# An antibody Fv against Xenopus beta-2-microglobulin

The binder covers a sheet of strands on Xenopus laevis beta-2-microglobulin, along with the loops at its edges. Exposed tyrosines give this surface flat rings to pack against, while the loops offer acidic side chains and backbone groups for hydrogen bonding.

Target sequence: ESNISPPVVKVYTAEPVDFGKTNEVICYVYNYHPPRLEMRLEKNGVEIPDCKQTDPSFQHNWKYYTTKSTHVHIDKGDKVECVVSHNGNPSKKYRLDIF

Starting Fv: VH: QVQLVQSGAEVKKPGASVKVSCKASGYRFLLYEINWMRQAPGQGLEWMGWIIPILGLTTYADKFQGRVTFTLDTSISTAYMELSRLRSDDTAVYYCARLDLLTPQRYLDYWGQGTLVTVSS VL: DVVMTQSPLSLPVTLGQPASISCRSSQSLVNFSGNNLLHWYLQKPGQSPQLLIYLASNRFSGVPDRFSGSGSGTDFTLKISRVEAEDVGVYYCMQTSQFPPTFGQGTKLEIK

This is the structural model for those sequences.
């Protein structure tokens, strides 16, 4: 209770981004406690349905990690974001870095 | 074919360090943890820690904290384990194995062939 | 740490006969989804461990159907319906439910 740890969020792809192609996008959320967490993936502000998500798992004593992933068609100019709410707090958006 | 190929056997003196490599092929390296285990001669398996490739994020078993370092070279899909201040009781076969980050199941499906490290004076 | 206790530690078996290995954990291995994070490995002589059973009861790809796993919570069993010569080696259970992951001591299966 007194040791609330906020999540650290990394959004990445399984392969280097190649515009016009489908890639697997992963939102990796870690270092958080308590294990109460909600997350979704969005493309251009619209939730991507039917993503695969893991249960919270112990990362290191008292802290948890979770992943959410899906296949996404990525074109130049697209915005892909992971939206995370921890422990009932307002959600925060984390953007996939596209090079 | 999924493969984890480790570097060859090493003989070291007490106080030295050893660095074991684990080269992955046949799968998407960034989607799997690399876990490290060891097995002393005639003994059971002991977990040493893991590394998450995308972040280089490491977690070490308490016993090895301060002596072990895991690193990566993602450009060649290779993980490394370095163990310092070697003692004779560090003589063991060292294994890498992978674990799928995208499932909640947390099992080690494919293992490297093992690297014998012998520590003797 | 979660202690994993295997029995027996040595298991001589006649070819073609069944074998049974027990694994007990000091804490429940059930995760948030109700899965038992208990896995079985075989280490054949001179080889690295290979996965047999994951999540207590699921056979890994390529594992013969004579191997089966059962149990939940703290008590788990690996069974071999008819032991073959290739089944010789040391069997380990491993829990990944609690940090740190831990292994049982191993059960050495030999043909007598």
């Amino acid at each position: 209770e007194s040791n609330i740890s906020p999540p650290v969020v990394k959004v990445y792809t399984a392969e280097p981004v190649d515009f016009g192609k489908t890639n697997e996008v992963i939102c990796y959320v870690y270092n958080y406690h308590p294990p109460r967490l909600e997350m979704r993936l969005e493309k251009n502000g619209v939730e991507i349905p039917d993503c695969k998500q893991t249960d919270p798992s112990f990362q290191h004593n008292w802290k948890y990690y979770t992943t959410k992933s899906t296949h996404v068609h990525i074109d130049k100019g697209d915005k892909v974001e992971c939206v995370v709410s921890h422990n009932g707090n307002p959600s925060k958006k984390y953007r996939l870095d596209i090079f | 074919q999924v493969q984890l190929v480790q570097s060859g056997a090493e003989v070291k003196k007490p106080g030295a360090s050893v660095k074991v490599s684990c080269k992955a092929s046949g799968y998407r390296f960034l989607l799997y943890e690399i876990n490290w285990m060891r097995q002393a001669p005639g003994q059971g398996l002991e977990w040493m820690g893991w590394i998450i490739p995308i972040l280089g994020l490491t977690t070490y078993a308490d016993k090895f904290q301060g002596r072990v370092t895991f690193t990566l070279d993602t450009s060649i899909s290779t993980a490394y384990m370095e163990l310092s201040r070697l003692r004779s009781d560090d003589t063991a076969v060292y294994y890498c194995a992978r674990l799928d980050l995208l499932t909640p199941q947390r099992y080690l499906d494919y293992w490297g062939q093992g690297t014998l490290v012998t520590v003797s004076s | 740490d979660v202690v994993m206790t295997q029995s027996p530690l040595s298991l001589p078996v006649t070819l073609g006969q069944p074998a049974s290995i027990s694994c007990r954990s000091s804490q429940s291995l059930v995760n948030f989804s109700g899965n038992n994070l208990l896995h079985w490995y075989l280490q054949k002589p001179g080889q690295s461990p290979q996965l047999l059973i994951y999540l207590a009861s699921n056979r890994f790809s390529g594992v013969p159907d004579r191997f089966s796993g059962s149990g939940s919570g703290t008590d788990f069993t690996l069974k071999i319906s008819r032991v073959e010569a290739e089944d010789v080696g040391v069997y380990y259970c491993m829990q990944t439910s609690q940090f740190p992951p831990t292994f049982g001591q191993g059960t050495k299966l030999e043909i007598k």

All structures and binding effects here are computed estimates that would need confirming by experiment. Numbering runs sequentially along each chain and follows no antibody scheme. Binder residues are labelled heavy or light, and numbered residues without either label belong to the target. Each round is compared with the baseline, the best design up to that point.

## The heavy-chain loops and the light-chain edge

Round 1. In this binder, heavy Trp50His, Ile54Val and Leu102Trp are predicted to reduce binding sharply. In the baseline, heavy Trp50 grazes Phe58 and Gln59, heavy Ile54 rests on Lys10 and Tyr12, and heavy Leu102 lies against Ile26, Thr67 and Ser69. A bulky tryptophan may crowd that last patch, but the variant has no reliable modelled pose to show which mutation matters.

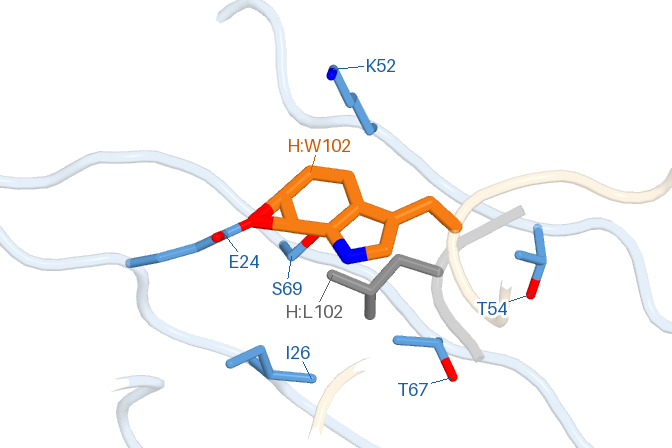
Heavy Leu102Trp near target Ile26, Thr67 and Ser69, with the old side chain gray, the new one orange and target residues blue. Dashes in these pictures mark polar contacts in a single prediction; the text goes by what most predictions agree on, which may be fewer bonds.

Round 2. Judged against the baseline, heavy Ile54Met, Leu57Tyr and Leu101Ile confer essentially no change in predicted binding. The methionine keeps Tyr12 but leaves Lys10, while the tyrosine stays on Tyr30 and adds a hydrogen bond to Gln59. Heavy Ile101 preserves the packing on Tyr28 and the backbone hydrogen bond to Thr67. Heavy Arg28 loses its salt bridge to Glu15, so gains and losses may cancel.

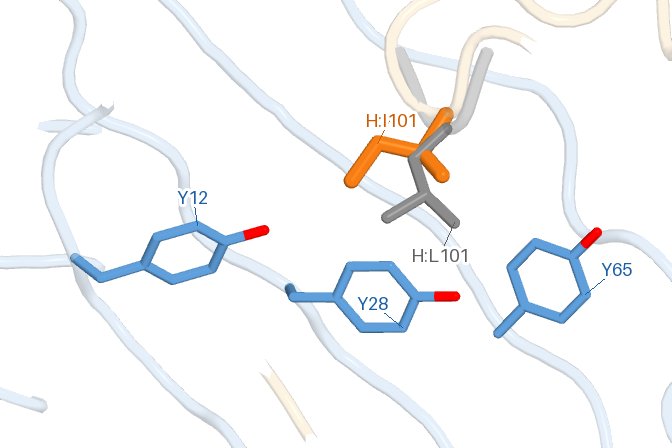
Heavy Leu101Ile beside target Tyr12, Tyr28 and Tyr65.

Round 3. With light Phe32Ile, affinity for the target is expected to stay put. The phenylalanine spans Pro35, Asp55, Pro56 and Tyr64, whereas isoleucine reaches only Asp55. The ring seems dispensable here, although a new hydrogen bond from heavy Thr59 to Gln59 may offset its loss.

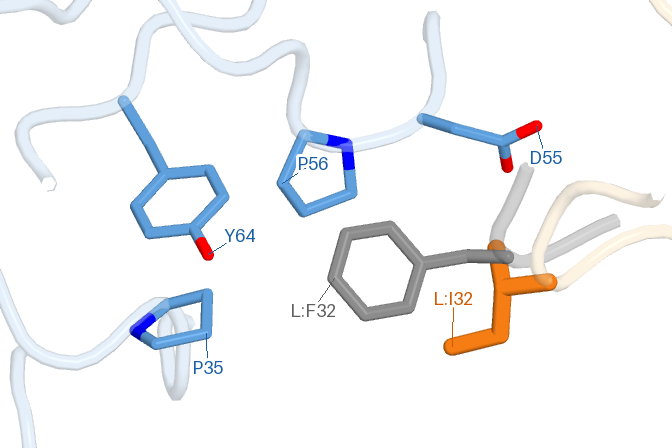
Light Phe32Ile with target Pro35, Asp55, Pro56 and Tyr64.

Round 4. In this binder, heavy Leu55Phe, Thr103Arg and Pro104Lys do not appreciably alter predicted binding. Heavy Phe55 trades Tyr30 for Tyr12, and heavy Arg103 only brushes Thr54, as the threonine does. Heavy Lys104 keeps the proline's contact with Thr54 and adds a salt bridge and a backbone hydrogen bond to Asp55. Losses elsewhere, including heavy Ile52 on Tyr28, may balance these gains.

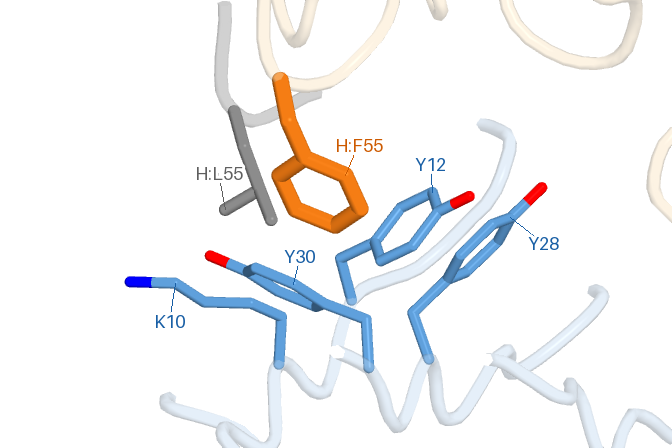
Heavy Leu55Phe among target Lys10, Tyr12, Tyr28 and Tyr30.

Round 5. Against the baseline, heavy Thr59Ser and Leu101Phe with light Phe99Thr confer diminished predicted binding. Beforehand, heavy Thr59 and light Phe99 both touch His60, and heavy Leu101 sits on Tyr28. The mutations may thin the cover over His60 or crowd Tyr28, but the new pose is too uncertain to tell.

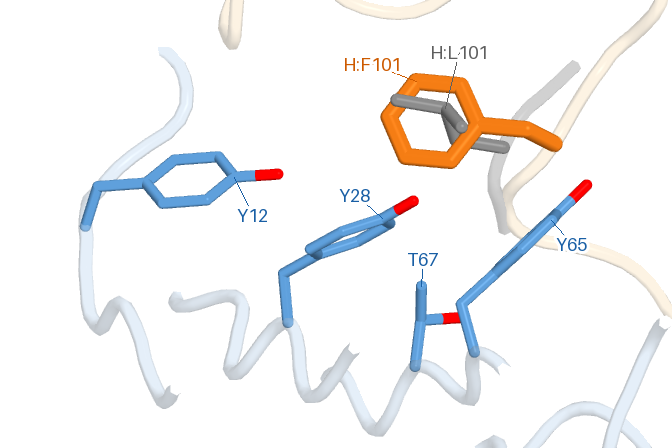
Heavy Leu101Phe near target Tyr12, Tyr28, Tyr65 and Thr67.

Round 6. With heavy Leu31Tyr and light Ser33Ala and Ser97Tyr, predicted affinity falls steeply. In the baseline, heavy Leu31 fits against Ala14 and Ile26, light Ser33 hydrogen bonds to Asp55, and light Ser97 has no lasting contact. Alanine removes a bonding hydroxyl, and either tyrosine could be too large, though no dependable pose is available to test those ideas.

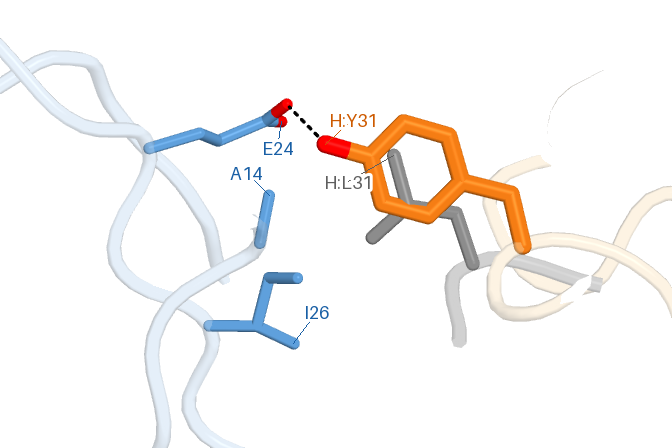
Heavy Leu31Tyr beside target Ala14, Glu24 and Ile26.

## The light-chain loops along target Asp55 to His60

Round 7. In this binder, light Phe99Asn slightly reduces predicted binding. Aromatic packing on Phe58 and His60 gives way to a hydrogen bond with the Phe58 backbone, and several heavy-chain contacts shift. The polar bond apparently recovers much, but not all, of what the ring provides.

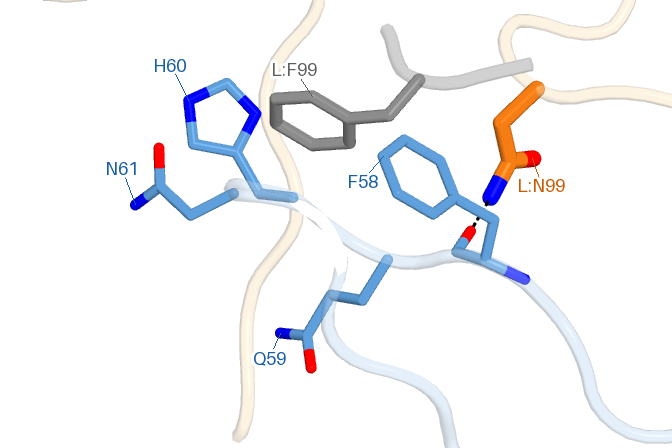
Light Phe99Asn with target Phe58, Gln59, His60 and Asn61.

Round 8. Judged against the baseline, heavy Ile54Gln with light Phe32Ile and Phe99His confers about the same computed binding. Each new side chain keeps part of the old footprint: glutamine on Tyr12, isoleucine on Asp55 and Pro56, and histidine on Phe58. Added packing by heavy Trp50 on Tyr65 and heavy Leu57 on Tyr28 and Gln59 may make up the difference.

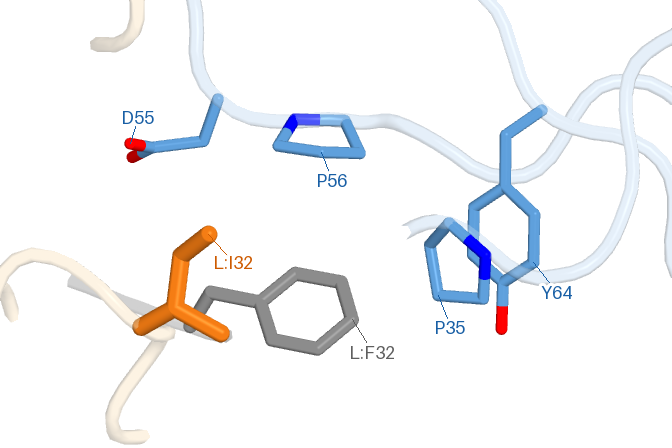
Light Phe32Ile near target Pro35, Asp55, Pro56 and Tyr64.

Round 9. With heavy Leu31Tyr and Arg106Leu plus light Phe99Asn, affinity is expected to decrease greatly. The variant cannot be placed with confidence, but leucine cannot reproduce the hydrogen bond from heavy Arg106 to Tyr65. Light Phe99Asn costs little alone, which points to the heavy mutations or the combination. Heavy Leu31Tyr, shared with round 6, is a suspect, perhaps because its ring overfills the space by Ala14 and Ile26.

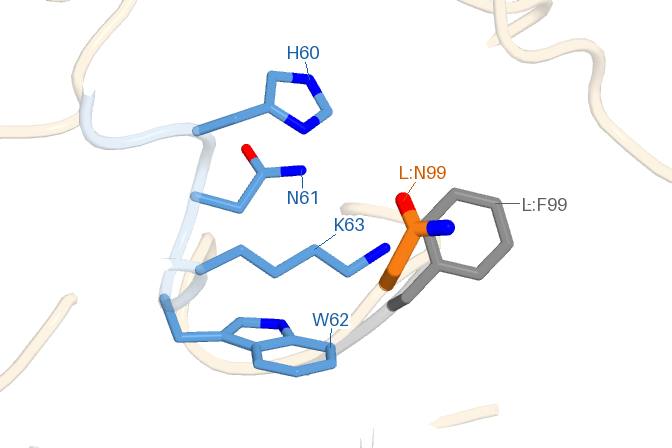
Light Phe99Asn near target His60, Asn61, Trp62 and Lys63, with the old binder laid onto the new pose.

Round 10. In this binder, heavy Thr103Ser with light Phe32Tyr and Phe99Gly leaves predicted binding much as it is. Heavy position 103 still skims Thr54. Light Tyr32 leaves Tyr64 but gains a backbone hydrogen bond to Asp55, and light Gly99 bonds backbone to backbone with Phe58, which may compensate for the missing ring. The starting design remains the baseline.

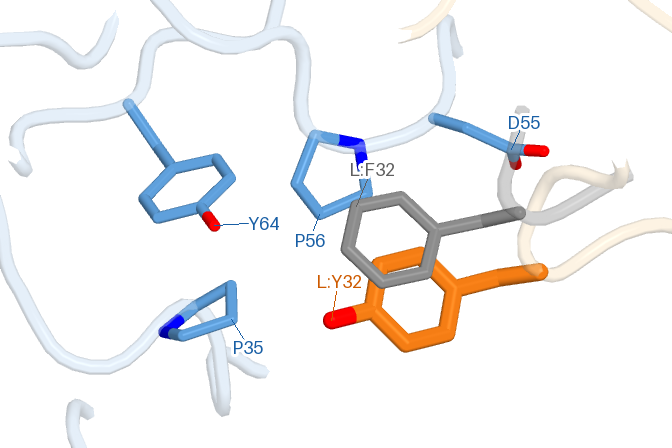
Light Phe32Tyr with target Pro35, Asp55, Pro56 and Tyr64.

## The heavy chain around target Tyr12 and Ala14

Round 11. Judged against the baseline, heavy Leu30Arg, Ile52Leu and Tyr107Asn confer improved predicted binding. Heavy Leu30 hardly reaches Tyr12, whereas the longer, polar arginine hydrogen bonds to the Ala14 backbone. Heavy position 52 stays on Tyr28, and heavy position 107 has no steady contact in either form. The new bond is a plausible cause, though it is not tested alone. All three mutations enter the baseline.

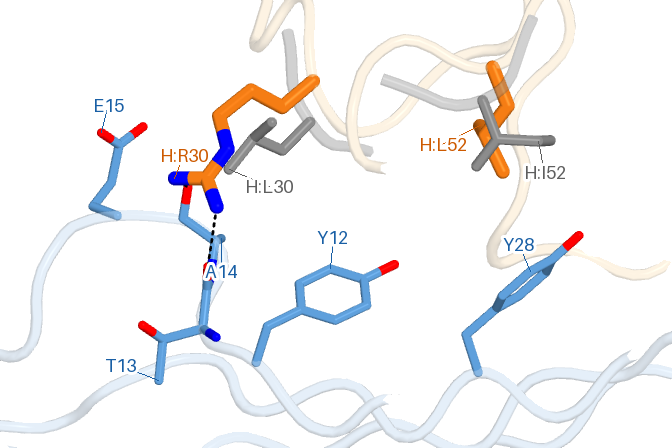
Heavy Leu30Arg and Ile52Leu with target Tyr12, Thr13, Ala14, Glu15 and Tyr28.

Round 12. With heavy Arg30Lys and Glu33Asp plus light Phe32Tyr, predicted affinity decreases. Lysine loses the bond to the Ala14 backbone, and the shorter aspartate loses the glutamate's bond to Tyr65. Light Tyr32 keeps Pro56 but releases Pro35 and Tyr64. Both heavy mutations conserve charge, which suggests that these hydrogen bonds depend on reach and geometry.

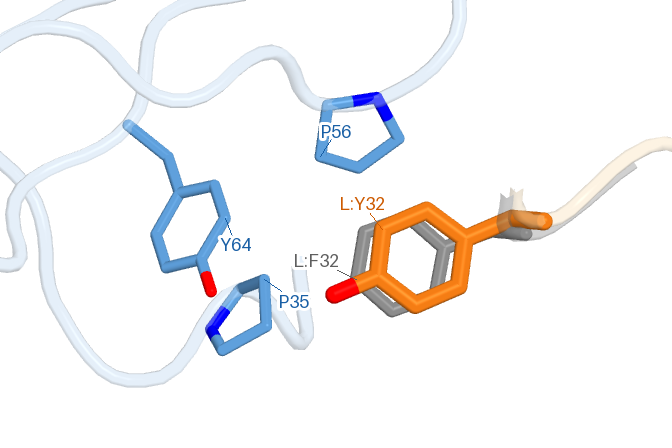
Light Phe32Tyr beside target Pro35, Pro56 and Tyr64.

Round 13. In this binder, heavy Leu102His boosts predicted binding. Histidine retains the leucine's packing on Ile26 and Thr67, gives up Ser69, and both touches and hydrogen bonds to Tyr12. A compact ring with polar nitrogens seems to suit this mix of hydrocarbon and hydroxyl groups. The gain belongs to this mutation alone and comes despite heavy Glu33 losing its bond to Tyr65. The histidine is carried forward.

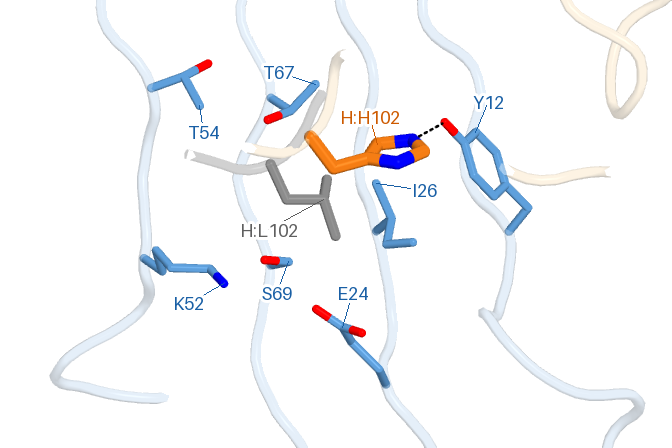
Heavy Leu102His among target Tyr12, Ile26, Thr67 and Ser69.

## The target's Asp55 loop and central tyrosines

Round 14. Against the baseline, heavy Glu33Gln and Pro104Asn with light Asn31Ser confer stronger modelled binding. Where the proline only skims Thr54, heavy Asn104 packs against Thr54 and Asp55 and bonds to the Asp55 backbone. Light Ser31 preserves a hydrogen bond to Asp55, and heavy position 33 stays without a steady contact. The asparagine's amide may contribute, as may a new bond from heavy Asp62 in the framework to His60. All three mutations are kept.

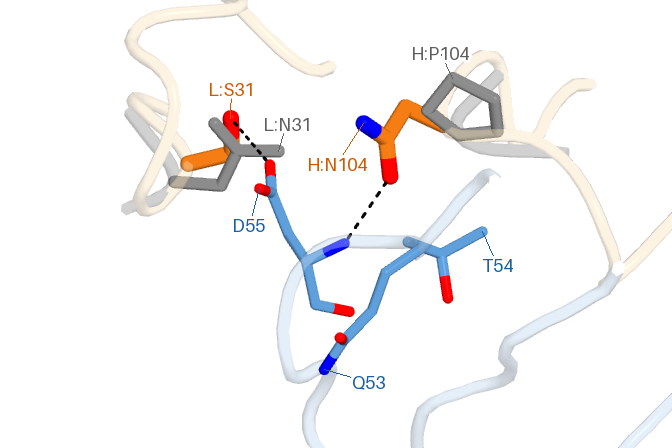
Heavy Pro104Asn and light Asn31Ser with target Gln53, Thr54 and Asp55.

Round 15. With heavy Arg106Ser, affinity is expected to dip slightly. The arginine lies against Ser57 and hydrogen bonds to it, while serine, probably too short, makes no lasting contact. Light Phe32 also slips off Asp55, and light Phe99 off Gln59.

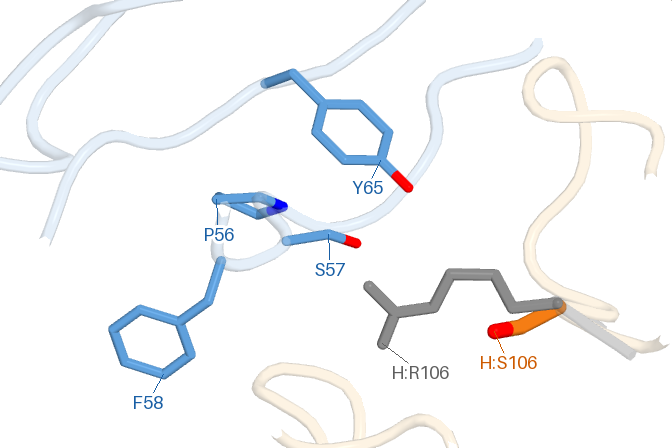
Heavy Arg106Ser near target Pro56, Ser57, Phe58 and Tyr65.

Round 16. In this binder, heavy Leu55Gln and Leu57Ile with light Phe99Asn greatly reduce predicted binding. Heavy Gln55 leaves Lys10 and Tyr12 to lie on Tyr28 and Tyr30, and heavy Ile57 loses Tyr28. Light Asn99 swaps packing on Gln59 and His60 for bonds to the target backbone, and heavy Arg30 loses its bond to Ala14. Weaker hydrophobic cover is a likely explanation, though the loss cannot be divided among the mutations.

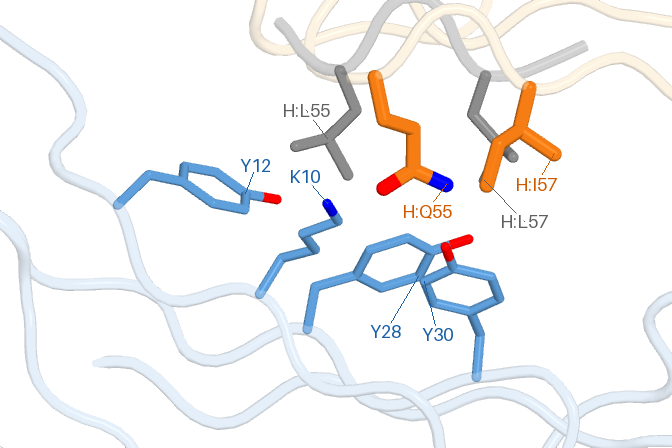
Heavy Leu55Gln and Leu57Ile with target Lys10, Tyr12, Tyr28 and Tyr30.

Round 17. Judged against the baseline, heavy Arg106Asn confers no clear change in predicted binding. Asparagine loses the bond to Ser57 and only grazes that residue and Tyr65. Taken with the small cost of serine, this suggests that the arginine's contacts contribute modestly at most. The baseline keeps arginine.

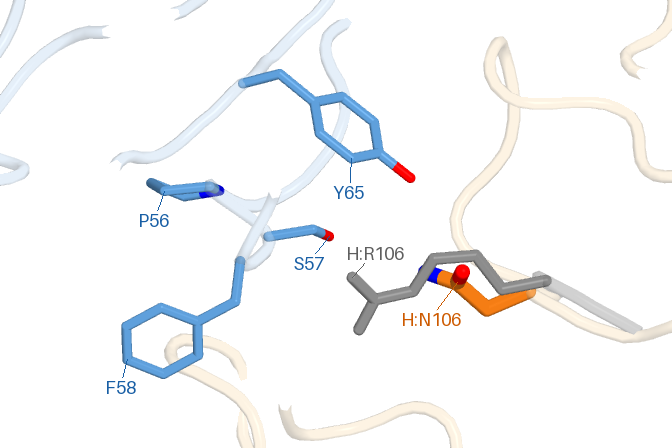
Heavy Arg106Asn near target Pro56, Ser57, Phe58 and Tyr65.

Round 18. With heavy Leu101Pro and light Phe32Tyr and Ser97Gly, predicted affinity increases. The contacts do not explain why: proline covers Tyr28 and Tyr65 as leucine does, light Tyr32 drops Tyr64, and light position 97 stays at the fringe of Phe58. Proline may stiffen its loop in a useful shape, but that is conjecture. All three mutations join the baseline.

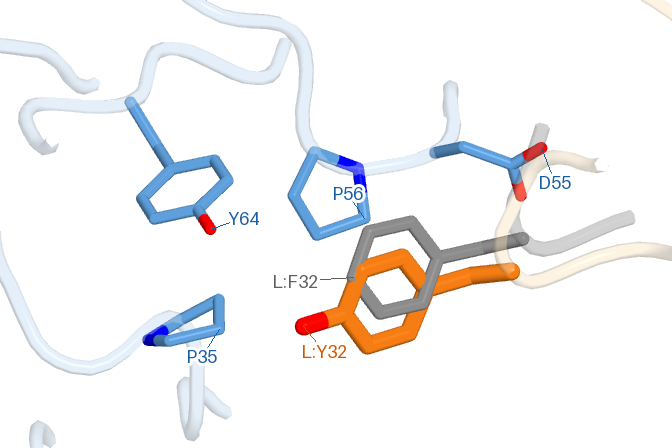
Light Phe32Tyr among target Pro35, Asp55, Pro56 and Tyr64.

Round 19. In this binder, heavy Ile54Gln, Leu57Trp and Asn104Lys are predicted to reduce binding severely. Heavy Gln54 stays on Tyr12, and heavy Trp57 adds Tyr65 to its contacts with Tyr28 and Tyr30. Heavy Lys104 keeps Thr54 but loses the packing and hydrogen bond at Asp55. The same glutamine and lysine appear in earlier neutral rounds, so the cost may come from the tryptophan's bulk or from giving up the asparagine.

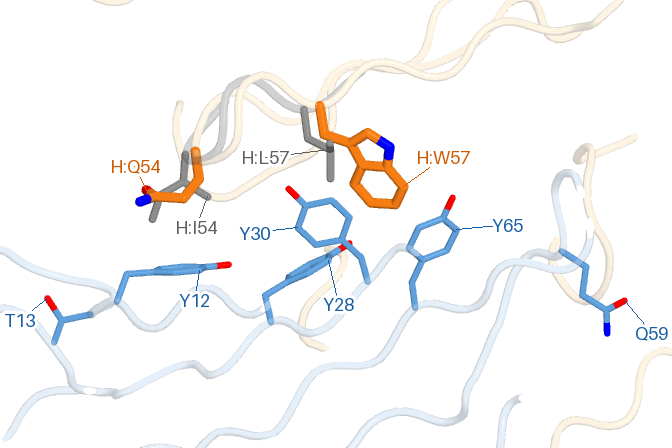
Heavy Leu57Trp and Ile54Gln with target Tyr12, Tyr28, Tyr30 and Tyr65.

## The whole interface

The best design is the baseline set in round 18, which is predicted to bind far better than the start. It carries heavy Leu30Arg, Glu33Gln, Ile52Leu, Leu101Pro, Leu102His, Pro104Asn and Tyr107Asn, with light Asn31Ser, Phe32Tyr and Ser97Gly.

Its sequence: VH: QVQLVQSGAEVKKPGASVKVSCKASGYRFRLYQINWMRQAPGQGLEWMGWILPILGLTTYADKFQGRVTFTLDTSISTAYMELSRLRSDDTAVYYCARLDPHTNQRNLDYWGQGTLVTVSS VL: DVVMTQSPLSLPVTLGQPASISCRSSQSLVSYSGNNLLHWYLQKPGQSPQLLIYLASNRFSGVPDRFSGSGSGTDFTLKISRVEAEDVGVYYCMQTGQFPPTFGQGTKLEIK

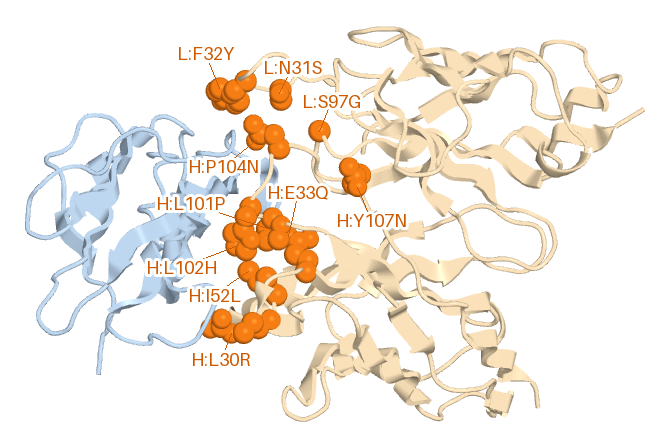
The whole final complex, with the target pale blue, the binder pale orange and side chains that differ from the start as orange spheres.

The predictions favor medium-sized aliphatic side chains over the target's tyrosines. Heavy Leu52, Ile54, Leu55, Leu57 and Pro101 together cover Tyr12, Tyr28, Tyr30 and Tyr65. Beside them, the best-supported single choice is histidine at heavy position 102, which packs on Ile26 and Thr67 while hydrogen bonding to Tyr12.

At the edges, the predictions favor polar groups that reach the target's backbone and acidic residues. Heavy Arg30 bonds to the backbone of Thr13 and Ala14, heavy Arg28 pairs with Glu15, and heavy Asn104 joins light Ser31 and Ser33 around Asp55. Phenylalanine at light position 99 is mildly preferred to asparagine, while light position 32 and heavy positions 103 and 106 accept some variety.

The changes to avoid are large rings at heavy positions 31 and 101, tryptophan at heavy positions 57 and 102, glutamine at heavy position 55, and swaps that break the backbone bonds at Ala14 or Asp55. These cautions all rest on combined mutations, so each marks a predicted risk whose individual cost is unknown.